# Substitutions in a minibinder against Lipoprotein

Target, Lipoprotein: MKKLSPLLILLFLFLSSCKSKTAVSIPDDPSPEKVEIIKLPVSEVSEAKKTKAYELGKRVLMTCNTSKFKPFNESEATPSVIKNTTLERLTKTCTKFRQFYGTFKDLNLIEVYKDPATATTIFRFKALYTKKIANKELRVFMNEEEKVSAIKSMDWMDSLSKM

Starting binder: SLEEKKKILDEFLDKNEEIEKEIYDSMALVPQFKRDVAELEKAGSSEDDDLMVKELKDMIRKLHEYLVKLFIEMIENQIEFVKKLQ

A model of the two together, with the target as the first chain:
């Protein structure tokens, strides 16, 4: 017979009474999202662009798994991204990242956006990791030349008010 | 029926054990990350150390939030178990 943990249940009541998350948290939703950014139907976006965003995003996130990173070239990314996306920078925090998130598994493309002000396509991926605490997304920004202009890893946001 | 009740009990215990594992794993990281923060704040003066402290503090906050979620899931599993026996 498996034991139920009565001490764990009692500890839960104390954690639950910490209600401070509701009382302490300050809503940081000062305004609605700007309407400039347009959501695109994923099915209408070029398969070549989706595949490129996926493969380049995956290359970045696999770095902590393998300790290897093939640098981006001029056909893949802008000069700024090429310069700033290095093995050294990508691996700097891997020990703590692996403890907290586990290992990277895959990317699932969920949404695609267009920012007409910068002529940028934004690929929003759900980033899957082995630990259940991980609730991550990866945003891959691609310019009109089909070069990655930014890659951002962050917590999955239920609202896109912060693009 | 006894067979139905055994199935319901087994499903409850399996899910409860899964949640307990997540709680123990998450709780083990909290004191480790708190010690790491304390050590970096005593010795650190670089921007790299300040960034690591910020990231560790953010991870500690996320661990506490996740633990609350896990305890809620454990209660929900108990409620579901009772409902299935009725």
């Amino acid at each position: 017979m498996k034991k139920l943990s009565p001490l764990l249940i009692l500890l839960f009541l104390f954690l639950s009474s910490c209600k401070s998350k509701t009382a302490v948290s300050i809503p940081d939703d000062p305004s609605p999202e700007k309407v400039e950014i347009i959501k695109l139907p994923v099915s209408e976006v070029s398969e070549a662009k989706k595949t490129k965003a996926y493969e380049l995003g995956k290359r970045v996130l696999m770095t902590c798994n393998t300790s290897k990173f093939k640098p981006f070239n001029e056909s893949e990314a802008t000069p700024s991204v090429i310069k700033n996306t290095t093995l050294e920078r990508l691996t700097k925090t891997c020990t703590k990242f692996r403890q907290f998130y586990g290992t990277f598994k895959d990317l699932n493309l969920i949404e695609v956006y267009k920012d007409p002000a910068t002529a940028t396509t934004i690929f929003r991926f759900k980033a899957l990791y082995t630990k259940k605490i991980a609730n991550k997304e990866l945003r891959v920004f691609m310019n009109e030349e089909e070069k990655v202009s930014a890659i951002k890893s962050m917590d999955w946001m239920d609202s896109l008010s912060k693009m | 029926s006894l067979e139905e009740k055994k199935k319901i009990l087994d499903e409850f215990l399996d899910k409860n054990e899964e949640i307990e594992k997540e709680i123990y794993d998450s709780m083990a990281l909290v004191p480790q990350f708190k010690r790491d923060v304390a050590e970096l704040e005593k010795a650190g003066s670089s921007e790299d150390d300040d960034l690591m402290v910020k990231e560790l503090k953010d991870m500690i906050r996320k661990l506490h939030e996740y633990l609350v979620k896990l305890f809620i899931e454990m209660i929900e599993n108990q409620i579901e178990f009772v409902k299935k026996l009725q």

Every structure and outcome here is computed, and none comes from a binding measurement.

## 1. Phe33Met

Is Phe33Met likely to improve, impair or maintain binding? It is predicted to impair it severely. In the starting design, the binder's Phe33, on helix 1, rests against target Lys96 and Phe100. With methionine, the binder cannot be placed reliably, suggesting that a flexible chain is a poor stand-in for the flat ring.

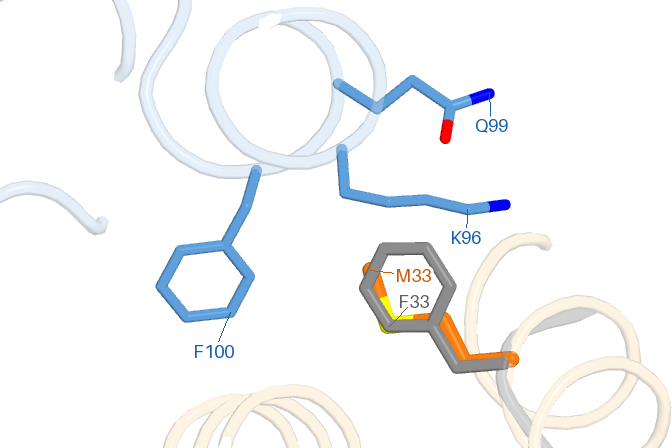
Phe33Met on the earlier pose, with the old side chain gray, the new one orange, and target Lys96, Gln99 and Phe100 blue. Each close-up shows one of several predicted models, with close polar atoms joined by dashes; some don't hold up in repeat predictions, and the text doesn't count them.

## 2. Glu22Phe

What is the predicted binding outcome of Glu22Phe? A large reduction. The binder's Glu22, on helix 1, only grazes target Lys132, yet the variant has no dependable docking arrangement. An acid may suit the lysine's positive surroundings even without close contact.

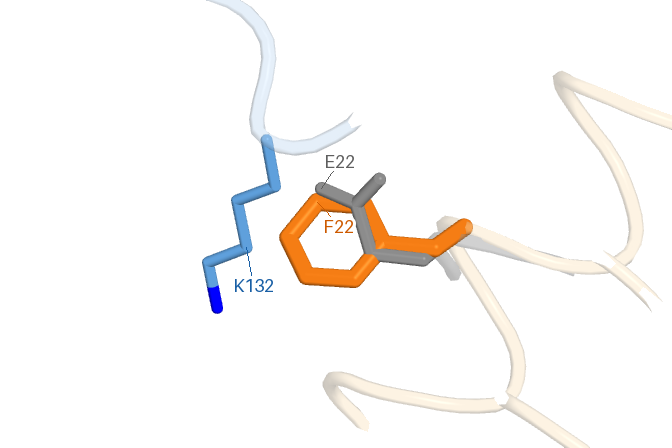
Glu22Phe on the earlier pose, beside target Lys132.

## 3. Glu55Val

Does the Glu55Val variant gain or lose affinity? It gains predicted affinity and becomes the running best. Binder position 55, on helix 2, brushes target Thr93 both before and after, while binder Met59 picks up a contact with target Lys96. A small nonpolar residue may help its neighbours settle against the target.

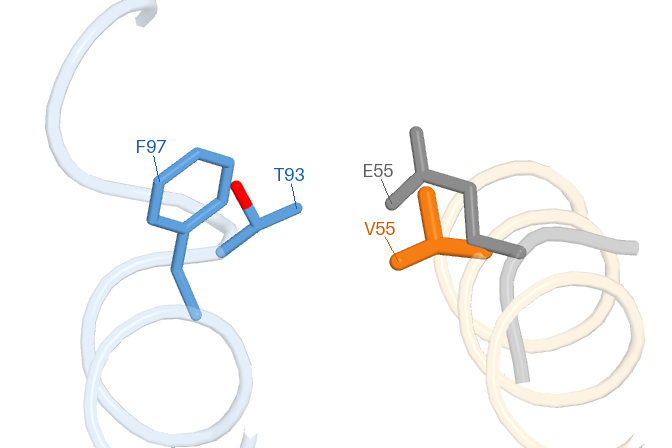
Glu55Val with target Thr93 and Phe97.

## 4. Glu22Lys

What affinity change is expected for Glu22Lys? A large decrease. In the running best, binder Glu22 lies against target Lys132. The new lysine hardly reaches that residue, and binder Glu18 loses its salt bridge to it. Repulsion between positive charges is a plausible cause.

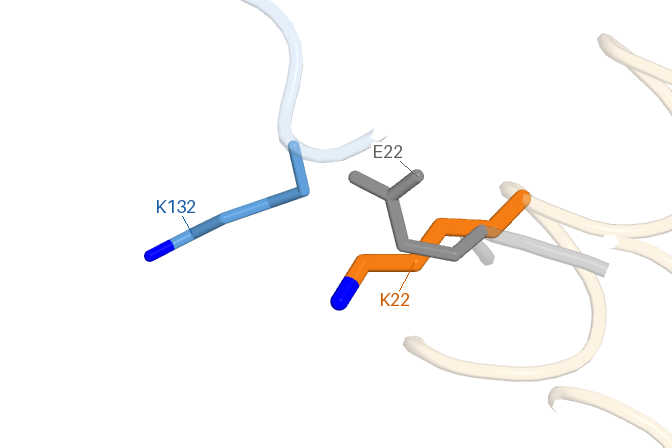
Glu22Lys with target Lys132.

## 5. Met59Leu

Would Met59Leu improve, impair or maintain binding? It is predicted to maintain it, so the running best keeps methionine. On helix 2, binder Met59 touches target Lys96, Phe97 and Phe100. Leucine trades Lys96 for target Tyr101, and binder Val55 now meets Phe97. These gains and losses appear to cancel.

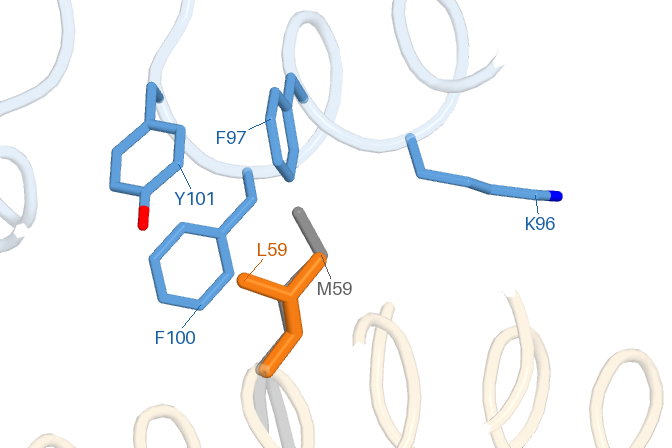
Met59Leu with target Lys96, Phe97, Phe100 and Tyr101.

## 6. Glu22Phe

With binder Val55 in place, what is the outcome of Glu22Phe? Again, a large reduction in predicted binding. The glutamate's contact with target Lys132 disappears, and the ring finds no lasting partner. Binder Phe33 also loses touch with target Gln99. The variant seems to give up a useful charge for nothing in return.

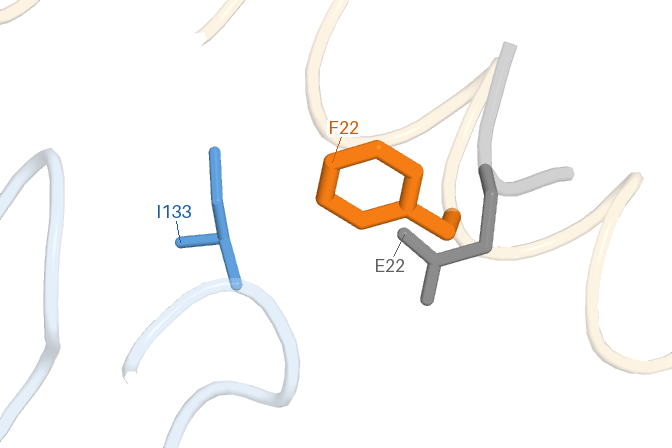
Glu22Phe and target Ile133, with the old binder laid onto the new pose.

## 7. Lys62Ala

Does Lys62Ala gain or lose affinity for the target? It is expected to lose affinity. Binder Lys62, on helix 2, leans on target Phe100, hydrogen-bonds to Tyr101 and forms a salt bridge with Asp155. Alanine keeps only the Phe100 contact. Elsewhere, binder Met59 reaches target Tyr101, while binder Glu22 parts from target Lys132. The missing polar bonds probably explain the loss.

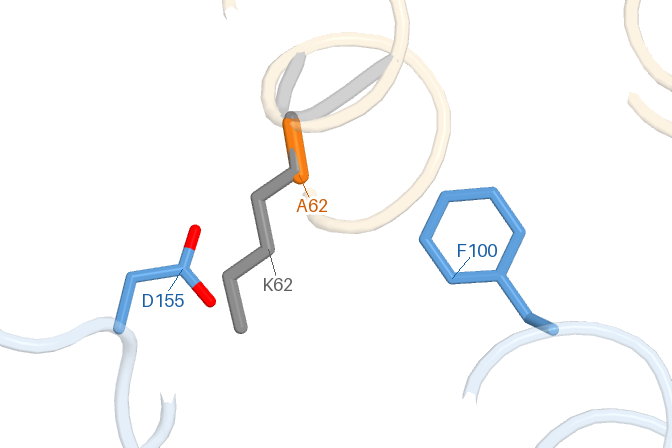
Lys62Ala and target Phe100 and Asp155, with the old binder laid onto the new pose.

## 8. Glu22Met+Phe33Leu+Asp48Pro

What affinity change is expected for Glu22Met+Phe33Leu+Asp48Pro? A steep decrease. In the running best, binder Glu22 meets target Lys132, binder Phe33 meets target Lys96 and Gln99, and binder Asp48 forms a salt bridge with target Lys92. The variant yields no trustworthy pose. It removes two acids and a ring, and proline may distort helix 2, but these effects cannot be separated.

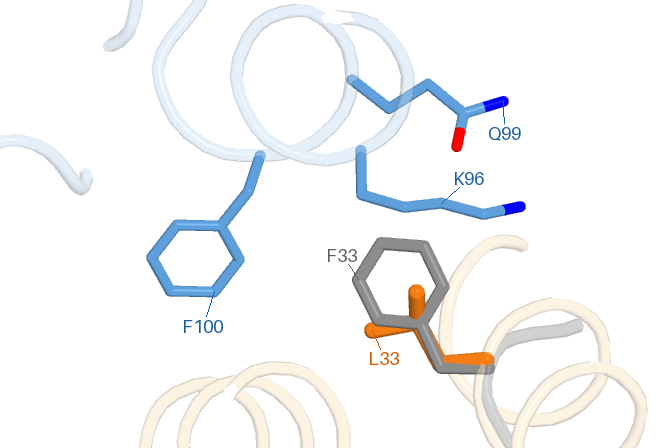
Phe33Leu on the earlier pose, with target Lys96, Gln99 and Phe100.

## 9. Met59Tyr

Is Met59Tyr likely to improve, impair or maintain binding? It is predicted to improve it, and Tyr59 joins Val55 in the running best. Tyrosine retains methionine's contacts with target Lys96, Phe97 and Phe100 and adds Tyr101. Leucine reaches Tyr101 but gives up Lys96, so the broad ring's advantage may be that it spans this whole, largely aromatic patch.

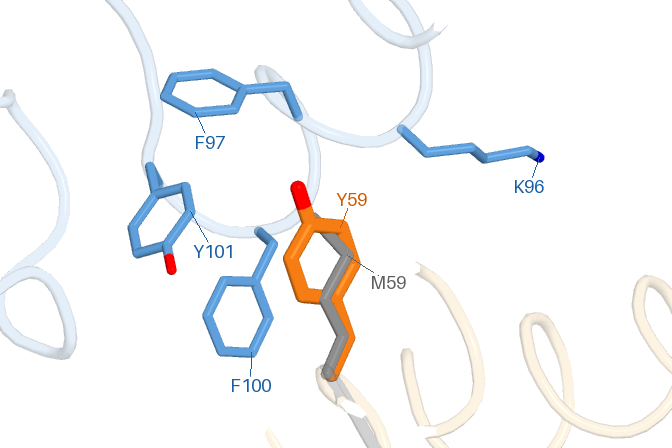
Met59Tyr with target Lys96, Phe97, Phe100 and Tyr101.

## 10. Phe33Met

With binder Tyr59 present, what is the outcome of Phe33Met? A large reduction in modelled binding. Binder Phe33 now covers target Lys96, Gln99 and Phe100, whereas methionine holds only Phe100. The binder shifts, and its Lys62 comes near the like charge of target Lys136. The ring may help set the binder's orientation.

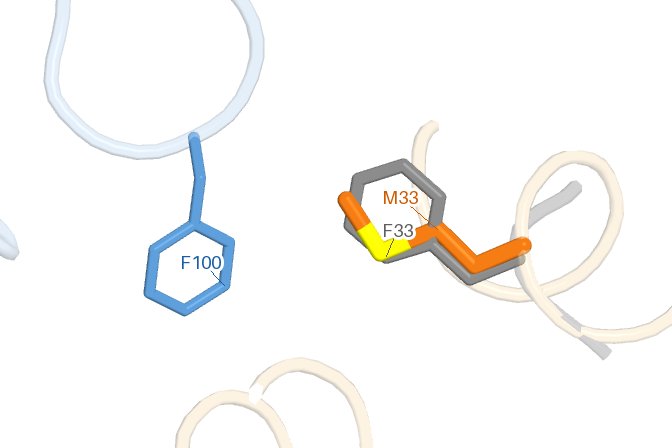
Phe33Met and target Phe100, with the old binder laid onto the new pose.

## 11. Phe33Asn

Does the Phe33Asn variant gain or lose affinity? It loses predicted affinity. The ring's contacts with target Lys96, Gln99 and Phe100 shrink to a glancing touch on Lys96, and binder Lys62 again approaches target Lys136. Lost ring packing is the likely cause, although the contacts do not explain why polar asparagine costs less than methionine.

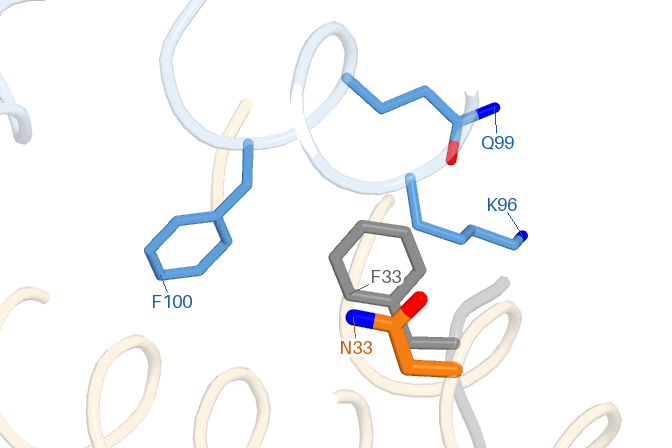
Phe33Asn with target Lys96, Gln99 and Phe100.

## 12. Asp36Thr+Lys62Arg+Leu63Gln

What affinity change is expected for Asp36Thr+Lys62Arg+Leu63Gln? A large decrease. Beforehand, binder Asp36 on helix 1 pairs with the charge of target Lys96, binder Lys62 engages target Phe100, Tyr101 and Asp155, and binder Leu63 sits against Phe100. Afterwards, the binder's placement is uncertain. The lost acid, the bulkier base and the polar group beside a ring could each contribute.

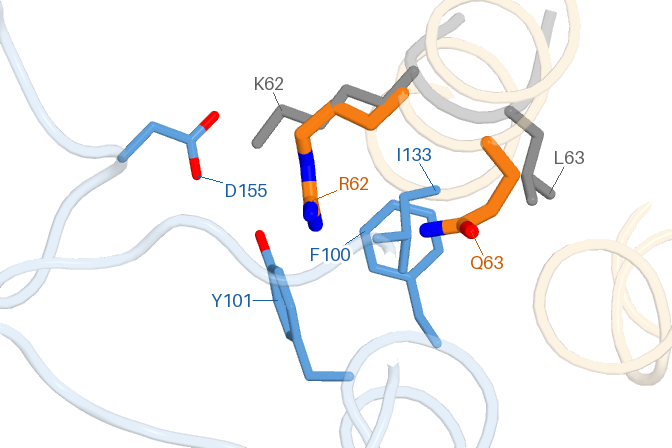
Lys62Arg and Leu63Gln on the earlier pose, with target Phe100, Tyr101, Ile133 and Asp155.

## 13. Asp36Thr+Tyr59Met+Tyr66Trp

Would Asp36Thr+Tyr59Met+Tyr66Trp improve, impair or maintain binding? It is predicted to impair it greatly. Binder Thr36 replaces the salt bridge to target Lys96 with a hydrogen bond and packing. Binder Met59 keeps target Phe97 and Phe100 but drops Lys96 and Tyr101, and binder Met52 also loses Lys96. On helix 2, binder Trp66 adds target Lys132 to tyrosine's contact with Ile133. Undoing the tyrosine at position 59 probably hurts, but its share is unknown.

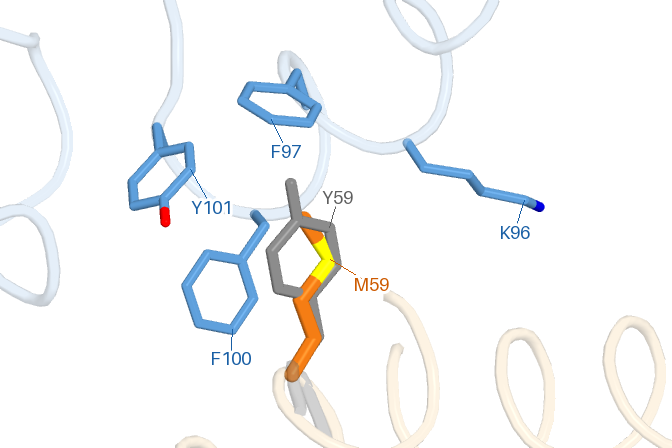
Tyr59Met and target Lys96, Phe97, Phe100 and Tyr101, with the old binder laid onto the new pose.

## 14. Glu18Tyr

What is the predicted binding outcome of Glu18Tyr? A reduction. Binder Glu18, on helix 1, forms a salt bridge with target Lys132. Tyrosine lies against that lysine instead, and the binder changes position. Neutral packing apparently fails to make up for the charge pair.

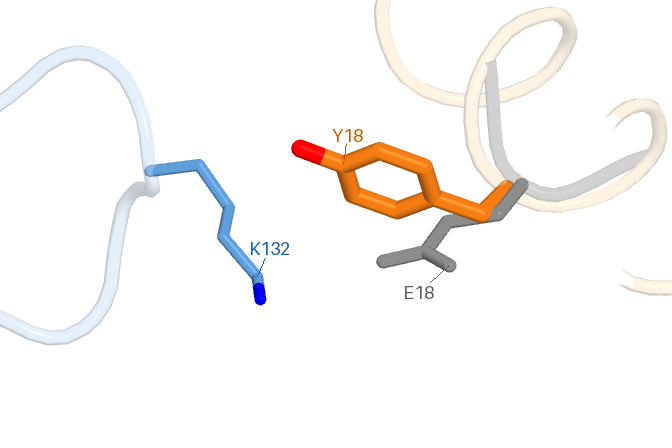
Glu18Tyr with target Lys132.

## 15. Glu22Lys+Asp36Asn+Asp48Lys

Does Glu22Lys+Asp36Asn+Asp48Lys gain or lose affinity? It is expected to lose a great deal. Binder Glu22 touches target Lys132, while binder Asp36 and Asp48 form salt bridges with target Lys96 and Lys92, respectively. With one acid neutralized and two reversed in charge, no convincing complex emerges. Charge mismatch is plausible, but Glu22Lys is very damaging alone, so the cost of the other two is unclear.

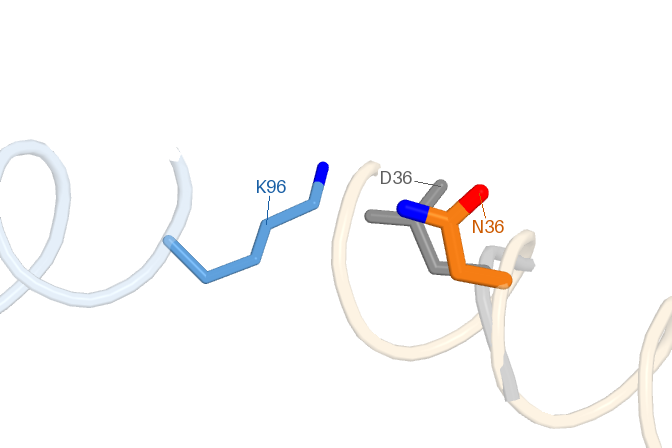
Asp36Asn on the earlier pose, with target Lys96.

## 16. Ser1Gly+Pro31Ala+Asp49Asn

What affinity change is expected for Ser1Gly+Pro31Ala+Asp49Asn? An increase, and all three enter the running best. These binder positions lie in the terminal loop, helix 1 and helix 2, respectively, and none touches the target consistently before or after. The pose moves, but the contacts do not explain the gain. Alanine generally suits a helix better than proline, though no variant tests that substitution alone.

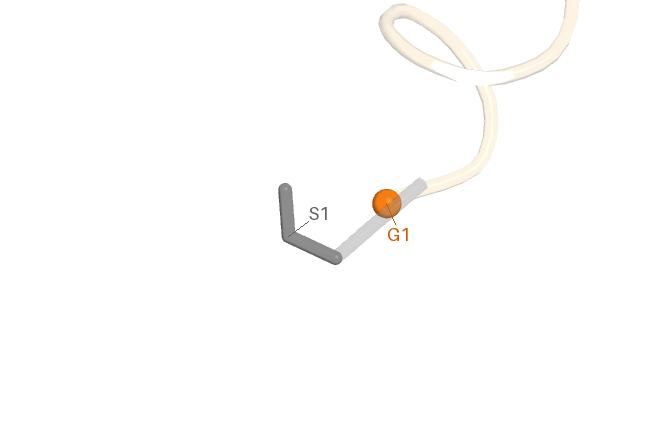
Ser1Gly, with no target residue near enough to draw.

## 17. Leu63Tyr

Is Leu63Tyr likely to improve, impair or maintain binding? It is predicted to impair it severely. Binder Leu63, on helix 2, nestles against target Phe100 and Ile133, and with tyrosine there is no reliable bound arrangement. The larger, hydroxyl-bearing ring may not fit this nonpolar spot.

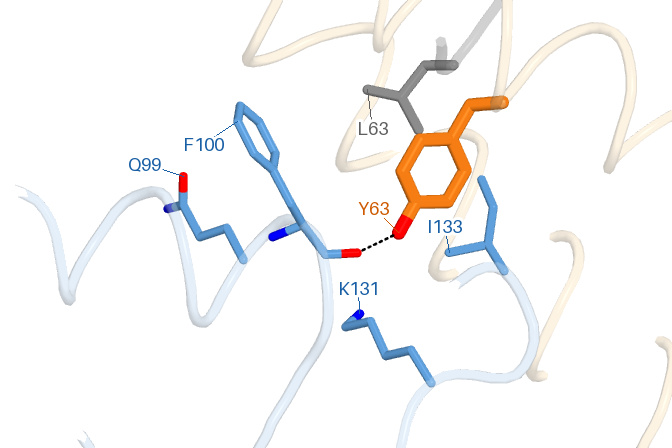
Leu63Tyr with target Gln99, Phe100, Lys131 and Ile133.

## What the predictions favor

The overall best carries Ser1Gly+Pro31Ala+Asp49Asn+Glu55Val+Met59Tyr. Its interface is modelled with confidence, and its predicted binding is far better than that of the starting design.

Final binder: GLEEKKKILDEFLDKNEEIEKEIYDSMALVAQFKRDVAELEKAGSSEDNDLMVKVLKDYIRKLHEYLVKLFIEMIENQIEFVKKLQ

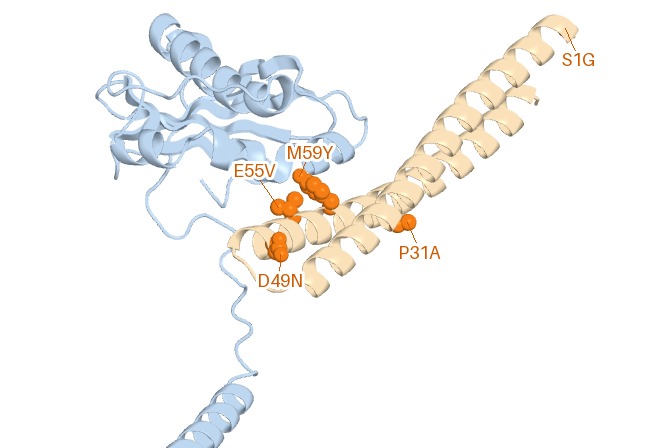
The final complex, with the target pale blue, the binder pale orange, and side chains that differ from the start as orange spheres.

The predictions favor a nonpolar centre against the target helix bearing Lys96, Phe97, Phe100 and Tyr101. On the binder, this means phenylalanine at 33, tyrosine at 59 and leucine at 63, with valine preferred to glutamate at 55. Binder Leu29, Leu51, Met52, Leu56 and Tyr66 extend the packing, though none is tested alone.

Around that centre, they favor complementary charges: binder Glu22 near target Lys132, and binder Lys62 reaching target Asp155 and Tyr101. Glutamate also fares better than tyrosine at binder position 18, although its salt bridge is absent from the final model. Binder Asp36 and Asp48 pair with target Lys96 and Lys92, but are altered only in combined variants. Likewise, binder Gly1, Ala31 and Asn49 are supported only as a set.

In the binder, the predictions argue against removing the ring at 33, placing lysine or phenylalanine at 22, trimming Lys62 to alanine, or enlarging Leu63 to tyrosine.